# Substitutions in a minibinder against CheW

The target is the chemotaxis protein CheW from Halobacteriales.

Target sequence: MTGTVQEDATQVVQFRLGTERYCVEIDRVSELVHMDELTSIPNADAHVEGVMDLRGQTTTIVDPRVVLDVDEDGPRKRVIVFAGEDGDQGDVGWVVDEVEEVRTIPDDDVDTSVTRDREAVRGIVKDEEFKVLLDPAEING

Starting binder: PPLTLEERLERQRKALERKLNNAVLNRYKSGEMPSVTRKDFDENRRRYDKEMKPFDEYADFALKLAQ

Predicted starting complex, target first:
Amino acid sequence: MTGTVQEDATQVVQFRLGTERYCVEIDRVSELVHMDELTSIPNADAHVEGVMDLRGQTTTIVDPRVVLDVDEDGPRKRVIVFAGEDGDQGDVGWVVDEVEEVRTIPDDDVDTSVTRDREAVRGIVKDEEFKVLLDPAEING
Amino acid sequence: PPLTLEERLERQRKALERKLNNAVLNRYKSGEMPSVTRKDFDENRRRYDKEMKPFDEYADFALKLAQ
Repeated sequence: MTGTVQEDATQVVQFRLGTERYCVEIDRVSELVHMDELTSIPNADAHVEGVMDLRGQTTTIVDPRVVLDVDEDGPRKRVIVFAGEDGDQGDVGWVVDEVEEVRTIPDDDVDTSVTRDREAVRGIVKDEEFKVLLDPAEING
Repeated sequence: PPLTLEERLERQRKALERKLNNAVLNRYKSGEMPSVTRKDFDENRRRYDKEMKPFDEYADFALKLAQ
């Protein structure tokens, strides 16, 4: 191969909150589902919207806008469900306005050195525009 | 300046890659699928690998002929 294939690349899911775009690593994502009816949780933290039933199991729904201080509202029609890090922990999902695309990003185009203690930011995806790559663990708690 | 062969092949590769990466997501967004599971993502990756291979073989051959 004369440089047409990169062996080290990261797949990301690009999504939208209002007009702002963000990415998460696809390996963190367990499932994409439609937003459905929520059951409220008494005394939940501000970023927790409620729980949603997913085939007989509850999924905690988080609004990442709260953590990211995104003021712009939108249709809130999609849920990105994240895989648990420590086994059978309850699943957490983010309500987002749209899931736009899956992208394969060469590792040279992902800059993780800019996290600089920013809690929710894993890095920057270098594209025609720079996009923030988020760390779900920092947002989900 | 006009695109080189290498640049044209890279643009073609990126277009094919985008199409293949998003095959399952587009079915979900259109309503054909109610969800995209981990198994669906894995199957999509397998199809990506299978279909990208002929393109990469063609591109490698074409670049060797041009050199």

Every structure and binding outcome here is a computed prediction, with nothing measured experimentally.

## Trial 1: Val36→Ile

Val36, in the loop between the binder's helices, rests against target Leu32 and shares a backbone hydrogen bond with it. Isoleucine is predicted to strengthen binding, and this variant becomes the running best.

Ile36 keeps both interactions, and its extra carbon may fit the leucine more snugly. Elsewhere, binder Tyr28 gains a hydrogen bond to the backbone of target His34, while binder Arg18 loses its salt bridge to target Glu101.

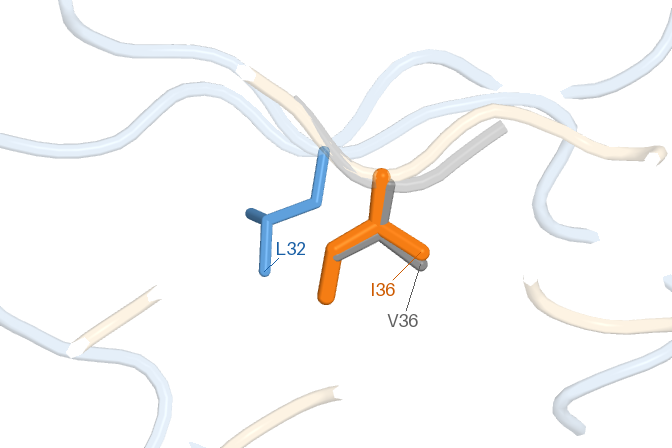
Val36→Ile beside target Leu32, with the old side chain gray, the new one orange and the target blue. These views use one predicted model apiece and draw its polar contacts as dashes; the text follows the consensus of the predictions, so the two can differ.

## Trial 2: Arg45→Trp/Leu63→Ile

In the binder's second helix, Arg45 only grazes target Gln11, and Leu63 has no lasting contact. The predicted effect is strongly negative, so the pair is dropped.

Trp45 lies against Gln11, but the binder moves and its Glu17 leaves target Thr104. The bulky ring may be hard to accommodate, although neither substitution is tested alone.

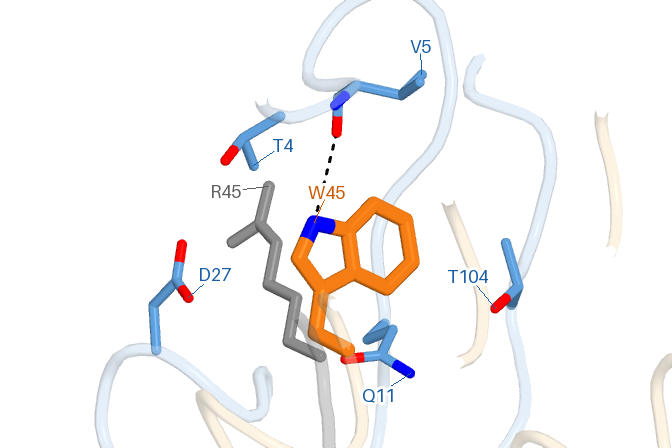
Arg45→Trp with target Thr4, Val5, Gln11, Asp27 and Thr104.

## Trial 3: Ile36→His

Binder Ile36 meets target Leu32 through both side chain and backbone. With histidine, the design is far inferior by the score, and isoleucine stays.

The variant has no reliably predicted binding arrangement, so its contacts are unknown. A polar ring is plausibly a poor partner for leucine.

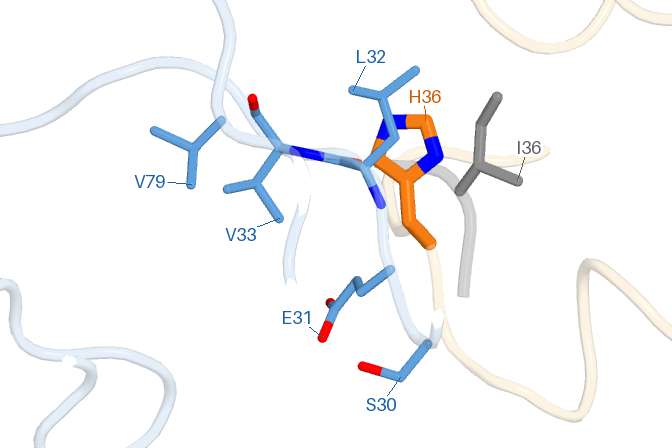
Ile36→His laid onto the earlier pose, near target Ser30, Glu31, Leu32 and Val33.

## Trial 4: Tyr28→Met/Arg38→Gln/Phe41→Leu

Binder Tyr28, in the first helix, hydrogen-bonds to target His34 and Arg78. In the second helix, Arg38 hydrogen-bonds to the target backbone at Ile26, Val29 and Ser30, and Phe41 covers target Ile26, Val29 and Leu32. The combination is expected to reduce affinity greatly and is not kept.

Met28 touches target Leu32, Val33 and His34 without hydrogen bonding. Gln38 holds only Ser30, and Leu41 reaches only Ile26. Lost polar bonds and thinner packing could both contribute, despite the return of binder Arg18's salt bridge.

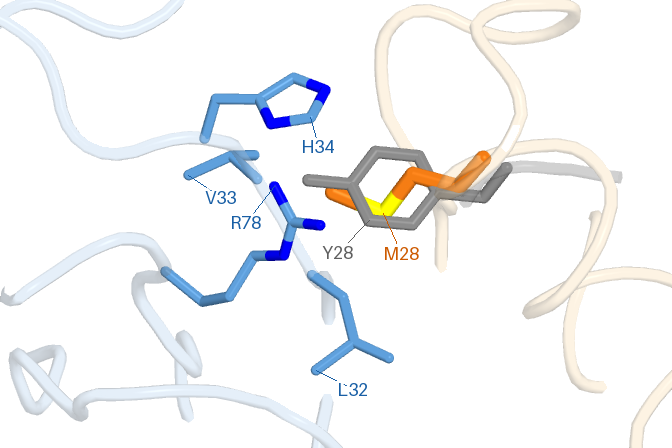
Tyr28→Met with target Leu32, Val33, His34 and Arg78.

## Trial 5: Ile36→Leu/Phe41→His

Binder Ile36 and Phe41 share the target's nonpolar patch of Ile26, Val29 and Leu32. These substitutions are predicted to weaken binding sharply, leaving the running best unchanged.

The binder cannot be placed with confidence. Altered branching at position 36, polarity at 41, or both may spoil the fit to this patch.

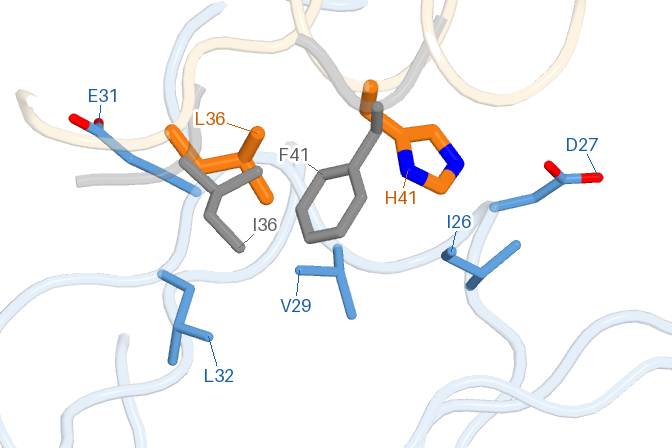
Ile36→Leu/Phe41→His laid onto the earlier pose, near target Ile26, Val29 and Leu32.

## Trial 6: Tyr28→Trp/Lys29→Leu

Binder Tyr28 lies against target His34 and Arg78, while Lys29 hydrogen-bonds to the backbone of target Val99. The predicted effect is positive, and both substitutions enter the running best.

Trp28 spreads across target Leu32, Val33, His34, Arg78 and Val99 and hydrogen-bonds to His34. Leu29 only skims target Arg78, Glu98 and Val99. The indole, a broad surface with a hydrogen-bond donor, offers a plausible explanation, but its effect cannot be separated from the leucine's.

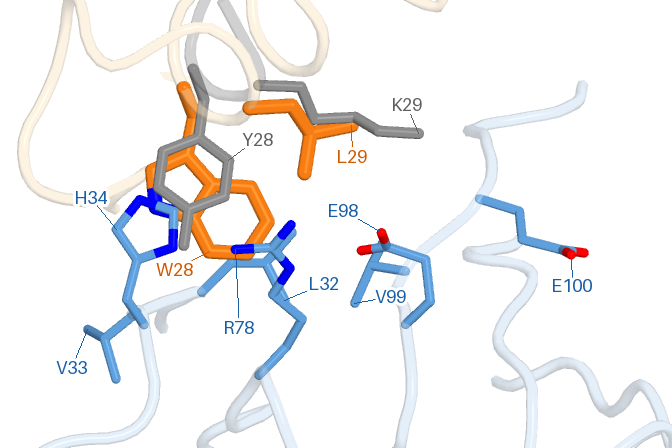
Tyr28→Trp/Lys29→Leu with target Leu32, Val33, His34, Arg78 and Val99.

## Trial 7: Pro34→Ser/Lys64→Arg

Pro34 in the binder's loop brushes target Val33 and His34, and Lys64 in the second helix brushes target Met1. Predicted binding is essentially unchanged, and the running best stands.

Ser34 makes the same faint contacts, and Arg64 has no stable partner. Both positions seem peripheral to the interface.

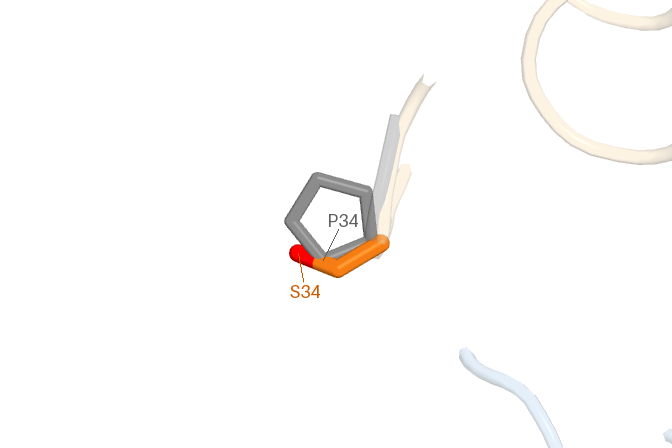
Pro34→Ser, with no target residue near enough to draw.

## Trial 8: Asn21→Phe/Asp60→Tyr

Asn21, in the binder's first helix, hydrogen-bonds to target Gln11 and Thr104 and touches Val102. Binder Asp60 has marginal contact with target Met1. This variant is inferior by the score and is set aside.

Phe21 rests on Gln11 and Val102, while Tyr60 makes no lasting contact. A phenyl ring cannot replace the amide's hydrogen bonds, which may explain the decline.

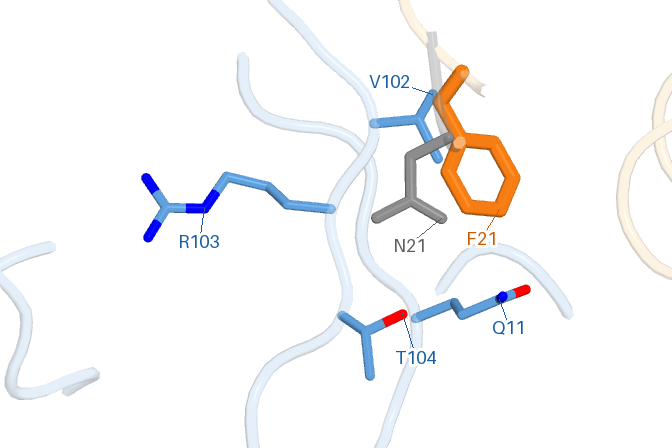
Asn21→Phe with target Gln11, Val102, Arg103 and Thr104.

## Trial 9: Arg38→Leu

Binder Arg38 donates hydrogen bonds to the backbone of target Ile26 and Val29, while its own backbone pairs with target Ser30. Leucine is expected to reduce affinity, so arginine remains.

Leu38 keeps the Ser30 bond and leans on that residue, but the other bonds disappear. Backbone carbonyls favor donors, and nonpolar contact apparently does not compensate.

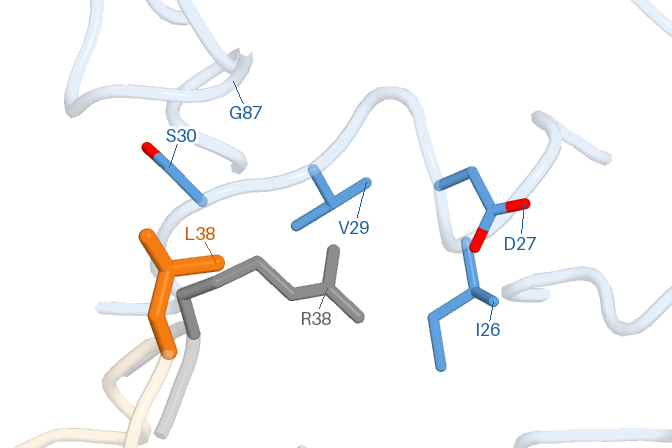
Arg38→Leu with target Ile26, Asp27, Val29 and Ser30.

## Trial 10: Asn21→Asp/Phe41→Leu/Arg47→Thr

Binder Asn21 bonds to target Gln11 and Thr104, Phe41 covers target Ile26, Val29 and Leu32, and Arg47 in the second helix has no regular partner. Together the substitutions are expected to enhance affinity, and all are carried forward.

Asp21 retains the asparagine's interactions, adds a hydrogen bond to the Thr104 backbone and contacts target Arg103, whose positive charge should suit a carboxylate. Leu41 keeps Ile26 and Val29, and Thr47 stays uninvolved. Binder Arg18 regains its salt bridge to target Glu101, though it also approaches the like-charged Arg103. The richer polar network may account for the gain, but no substitution is isolated.

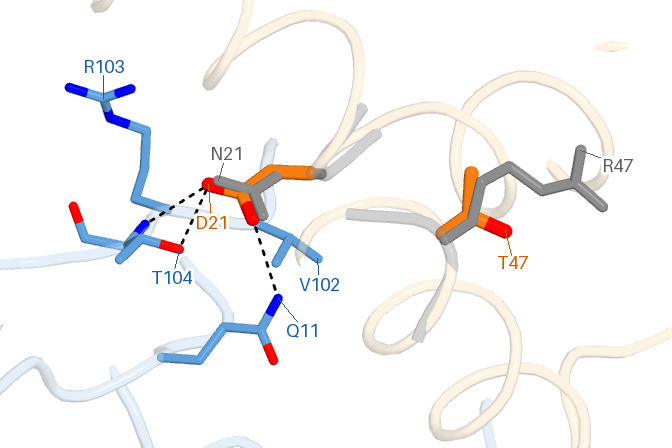
Asn21→Asp/Arg47→Thr with target Gln11, Val102, Arg103 and Thr104.

## Trial 11: Leu29→Ile/Arg38→Lys

Binder Leu29 now rests against target Arg78, and Arg38 still bonds to the target backbone. The predicted effect is negative, and neither substitution is kept.

Ile29 makes only glancing contacts, and Lys38 holds target Ser30 but loses Ile26 and Val29. Positive charge alone may be insufficient without arginine's branched array of donors, though Ile29 could share responsibility.

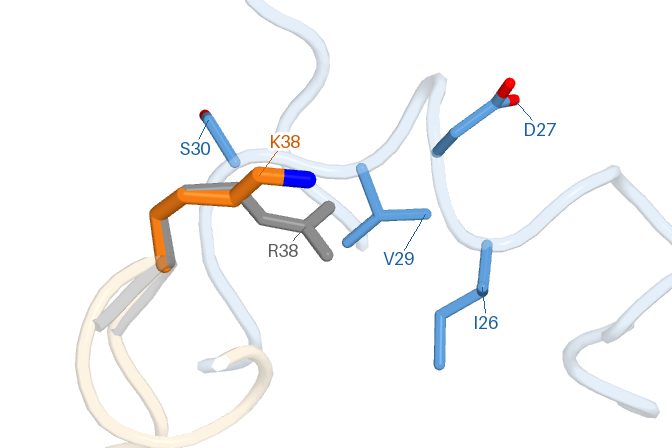
Arg38→Lys with target Ile26, Asp27, Val29 and Ser30.

## Trial 12: Arg18→Lys/Leu25→Ile/Arg38→Gln

In the binder's first helix, Arg18 forms salt bridges with target Glu101 and Glu128, and Leu25 lies over target Val99 and Glu101. Binder Arg38 bonds to target Ile26, Val29 and Ser30. The set is predicted to weaken binding severely and is discarded.

Lys18 scarcely reaches Glu101, Ile25 meets target Val102 instead, and Gln38 keeps only the Ser30 backbone bond. Binder Arg45 gains bonds to target Gln11 and Asp27, apparently too little to offset such widespread losses.

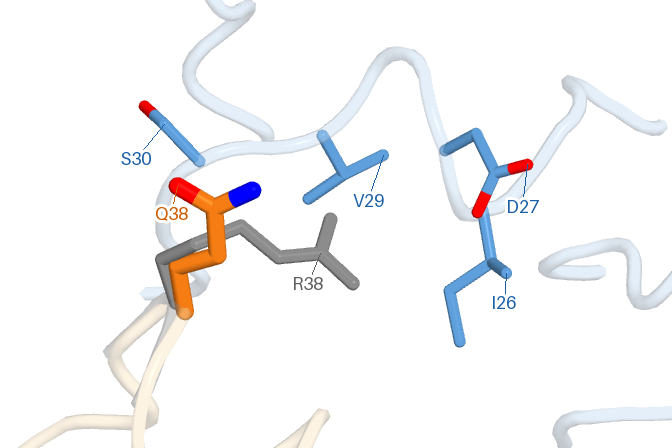
Arg38→Gln with target Ile26, Asp27, Val29 and Ser30.

## Trial 13: Arg38→Gly

This substitution removes the binder side chain that reaches target Ile26 and Val29. The result is inferior by the score, and the running best holds.

Gly38 preserves just the backbone bond to target Ser30, and binder Tyr48 loses contact with target Thr104. As with leucine, backbone pairing alone seems not to replace arginine's side-chain bonds.

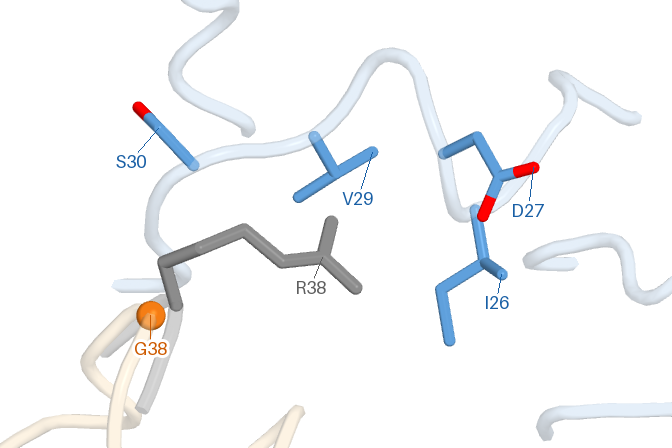
Arg38→Gly with target Ile26, Asp27, Val29 and Ser30.

## Trial 14: Met33→His/Tyr48→Val/Lys64→Glu

Met33 in the binder's loop grazes target His34. In the second helix, Tyr48 leans on target Thr104 and Lys64 has no steady partner. The substitutions are expected to reduce affinity and are not adopted.

His33 remains marginal, and neither Val48 nor Glu64 engages the target. The binder settles differently, with its Glu17 moving from target Thr104 to Gln11 and its Arg18 losing the bridge to target Glu101. Removing the tyrosine ring may take away a support for the earlier arrangement.

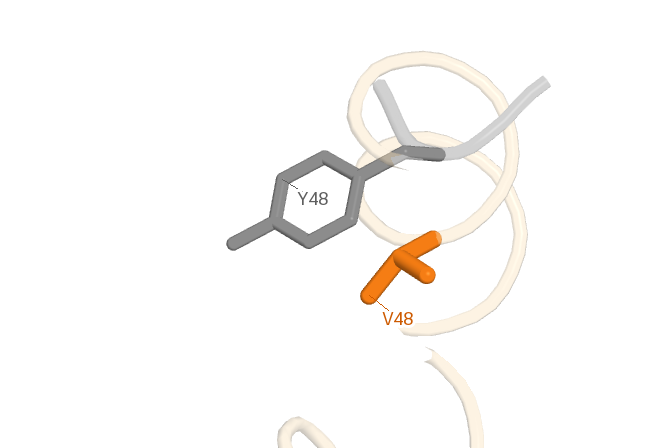
Tyr48→Val with the old binder laid onto the new pose and no target residue near enough to draw.

## Trial 15: Asn22→Leu/Arg38→Glu/Leu41→Ala

Asn22, in the binder's first helix, touches target Glu101 and hydrogen-bonds to the backbone of target Val102. Binder Arg38 and Leu41 both engage target Ile26 and Val29. The predicted effect is heavily negative, so the running best stays.

No trustworthy complex emerges. Chemically, Leu22 and Glu38 lack side-chain donors and Ala41 offers little nonpolar surface, any of which could matter.

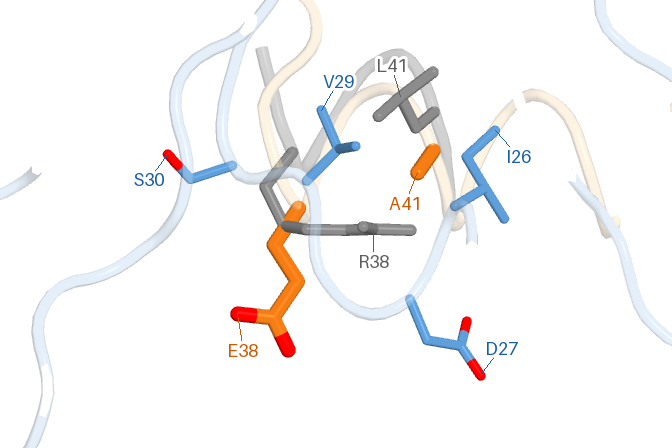
Arg38→Glu/Leu41→Ala laid onto the earlier pose, near target Ile26, Asp27, Val29 and Ser30.

## Trial 16: Arg18→Tyr/Arg38→Tyr

Binder Arg18 pairs with target Glu101 and Glu128, and Arg38 bonds to the target backbone. The tyrosines are predicted to weaken binding greatly and are rejected.

Tyr18 hydrogen-bonds to Glu101 and touches target Arg103 but cannot form salt bridges. Tyr38 retains only the backbone bond to target Ser30. Losing charged donors at both sites probably compounds the cost.

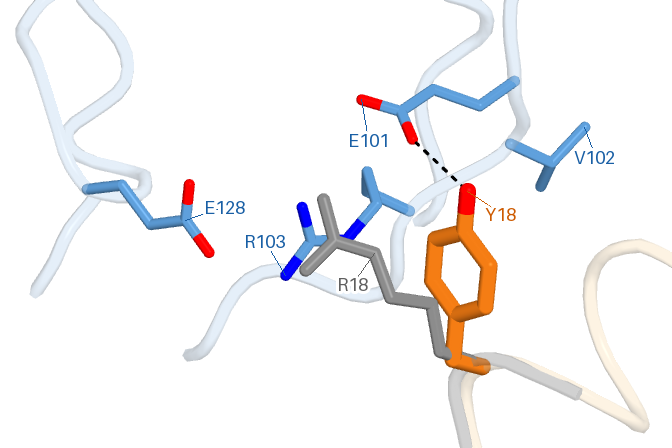
Arg18→Tyr with target Glu101, Val102, Arg103 and Glu128.

## Final design: Asn21→Asp/Tyr28→Trp/Lys29→Leu/Val36→Ile/Phe41→Leu/Arg47→Thr

The overall best combines the substitutions of trials 1, 6 and 10. It is far superior to the starting binder by the score, and its interface is confidently predicted.

Final binder: PPLTLEERLERQRKALERKLDNAVLNRWLSGEMPSITRKDLDENRRTYDKEMKPFDEYADFALKLAQ

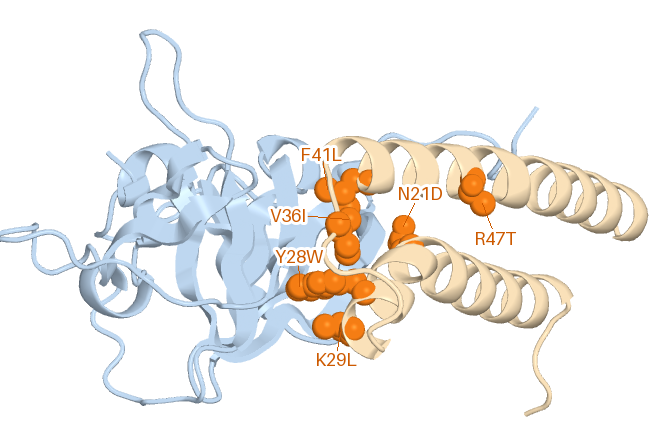
The final complex, with the target pale blue, the binder pale orange and the side chains that differ from the start as orange spheres.

## What CheW wants from a binder

Along the target strand from Val99 to Thr104, the predictions favor a largely polar helix face. Binder Arg18 pairs with target glutamates, Asp21 and Asn22 supply short hydrogen-bonding side chains, and Leu25 adds nonpolar contact. Around target His34, they favor the broad aromatic ring of binder Trp28, accompanied by Leu29. These preferences rest on combined substitutions.

Across target Ile26 to Leu32, the predictions favor hydrophobic side chains at binder positions 36 and 41, with arginine at 38 to bond to the target backbone. Ile36 and Arg38 have the clearest support, from single substitutions, while position 41 appears to accept leucine or phenylalanine.

The predictions argue against replacing binder Arg38, even with lysine, and against histidine at 36. More tentatively, they disfavor a polar or tiny residue at 41, a bulky aromatic at 21 or 45, and the loss of Arg18 or Tyr48.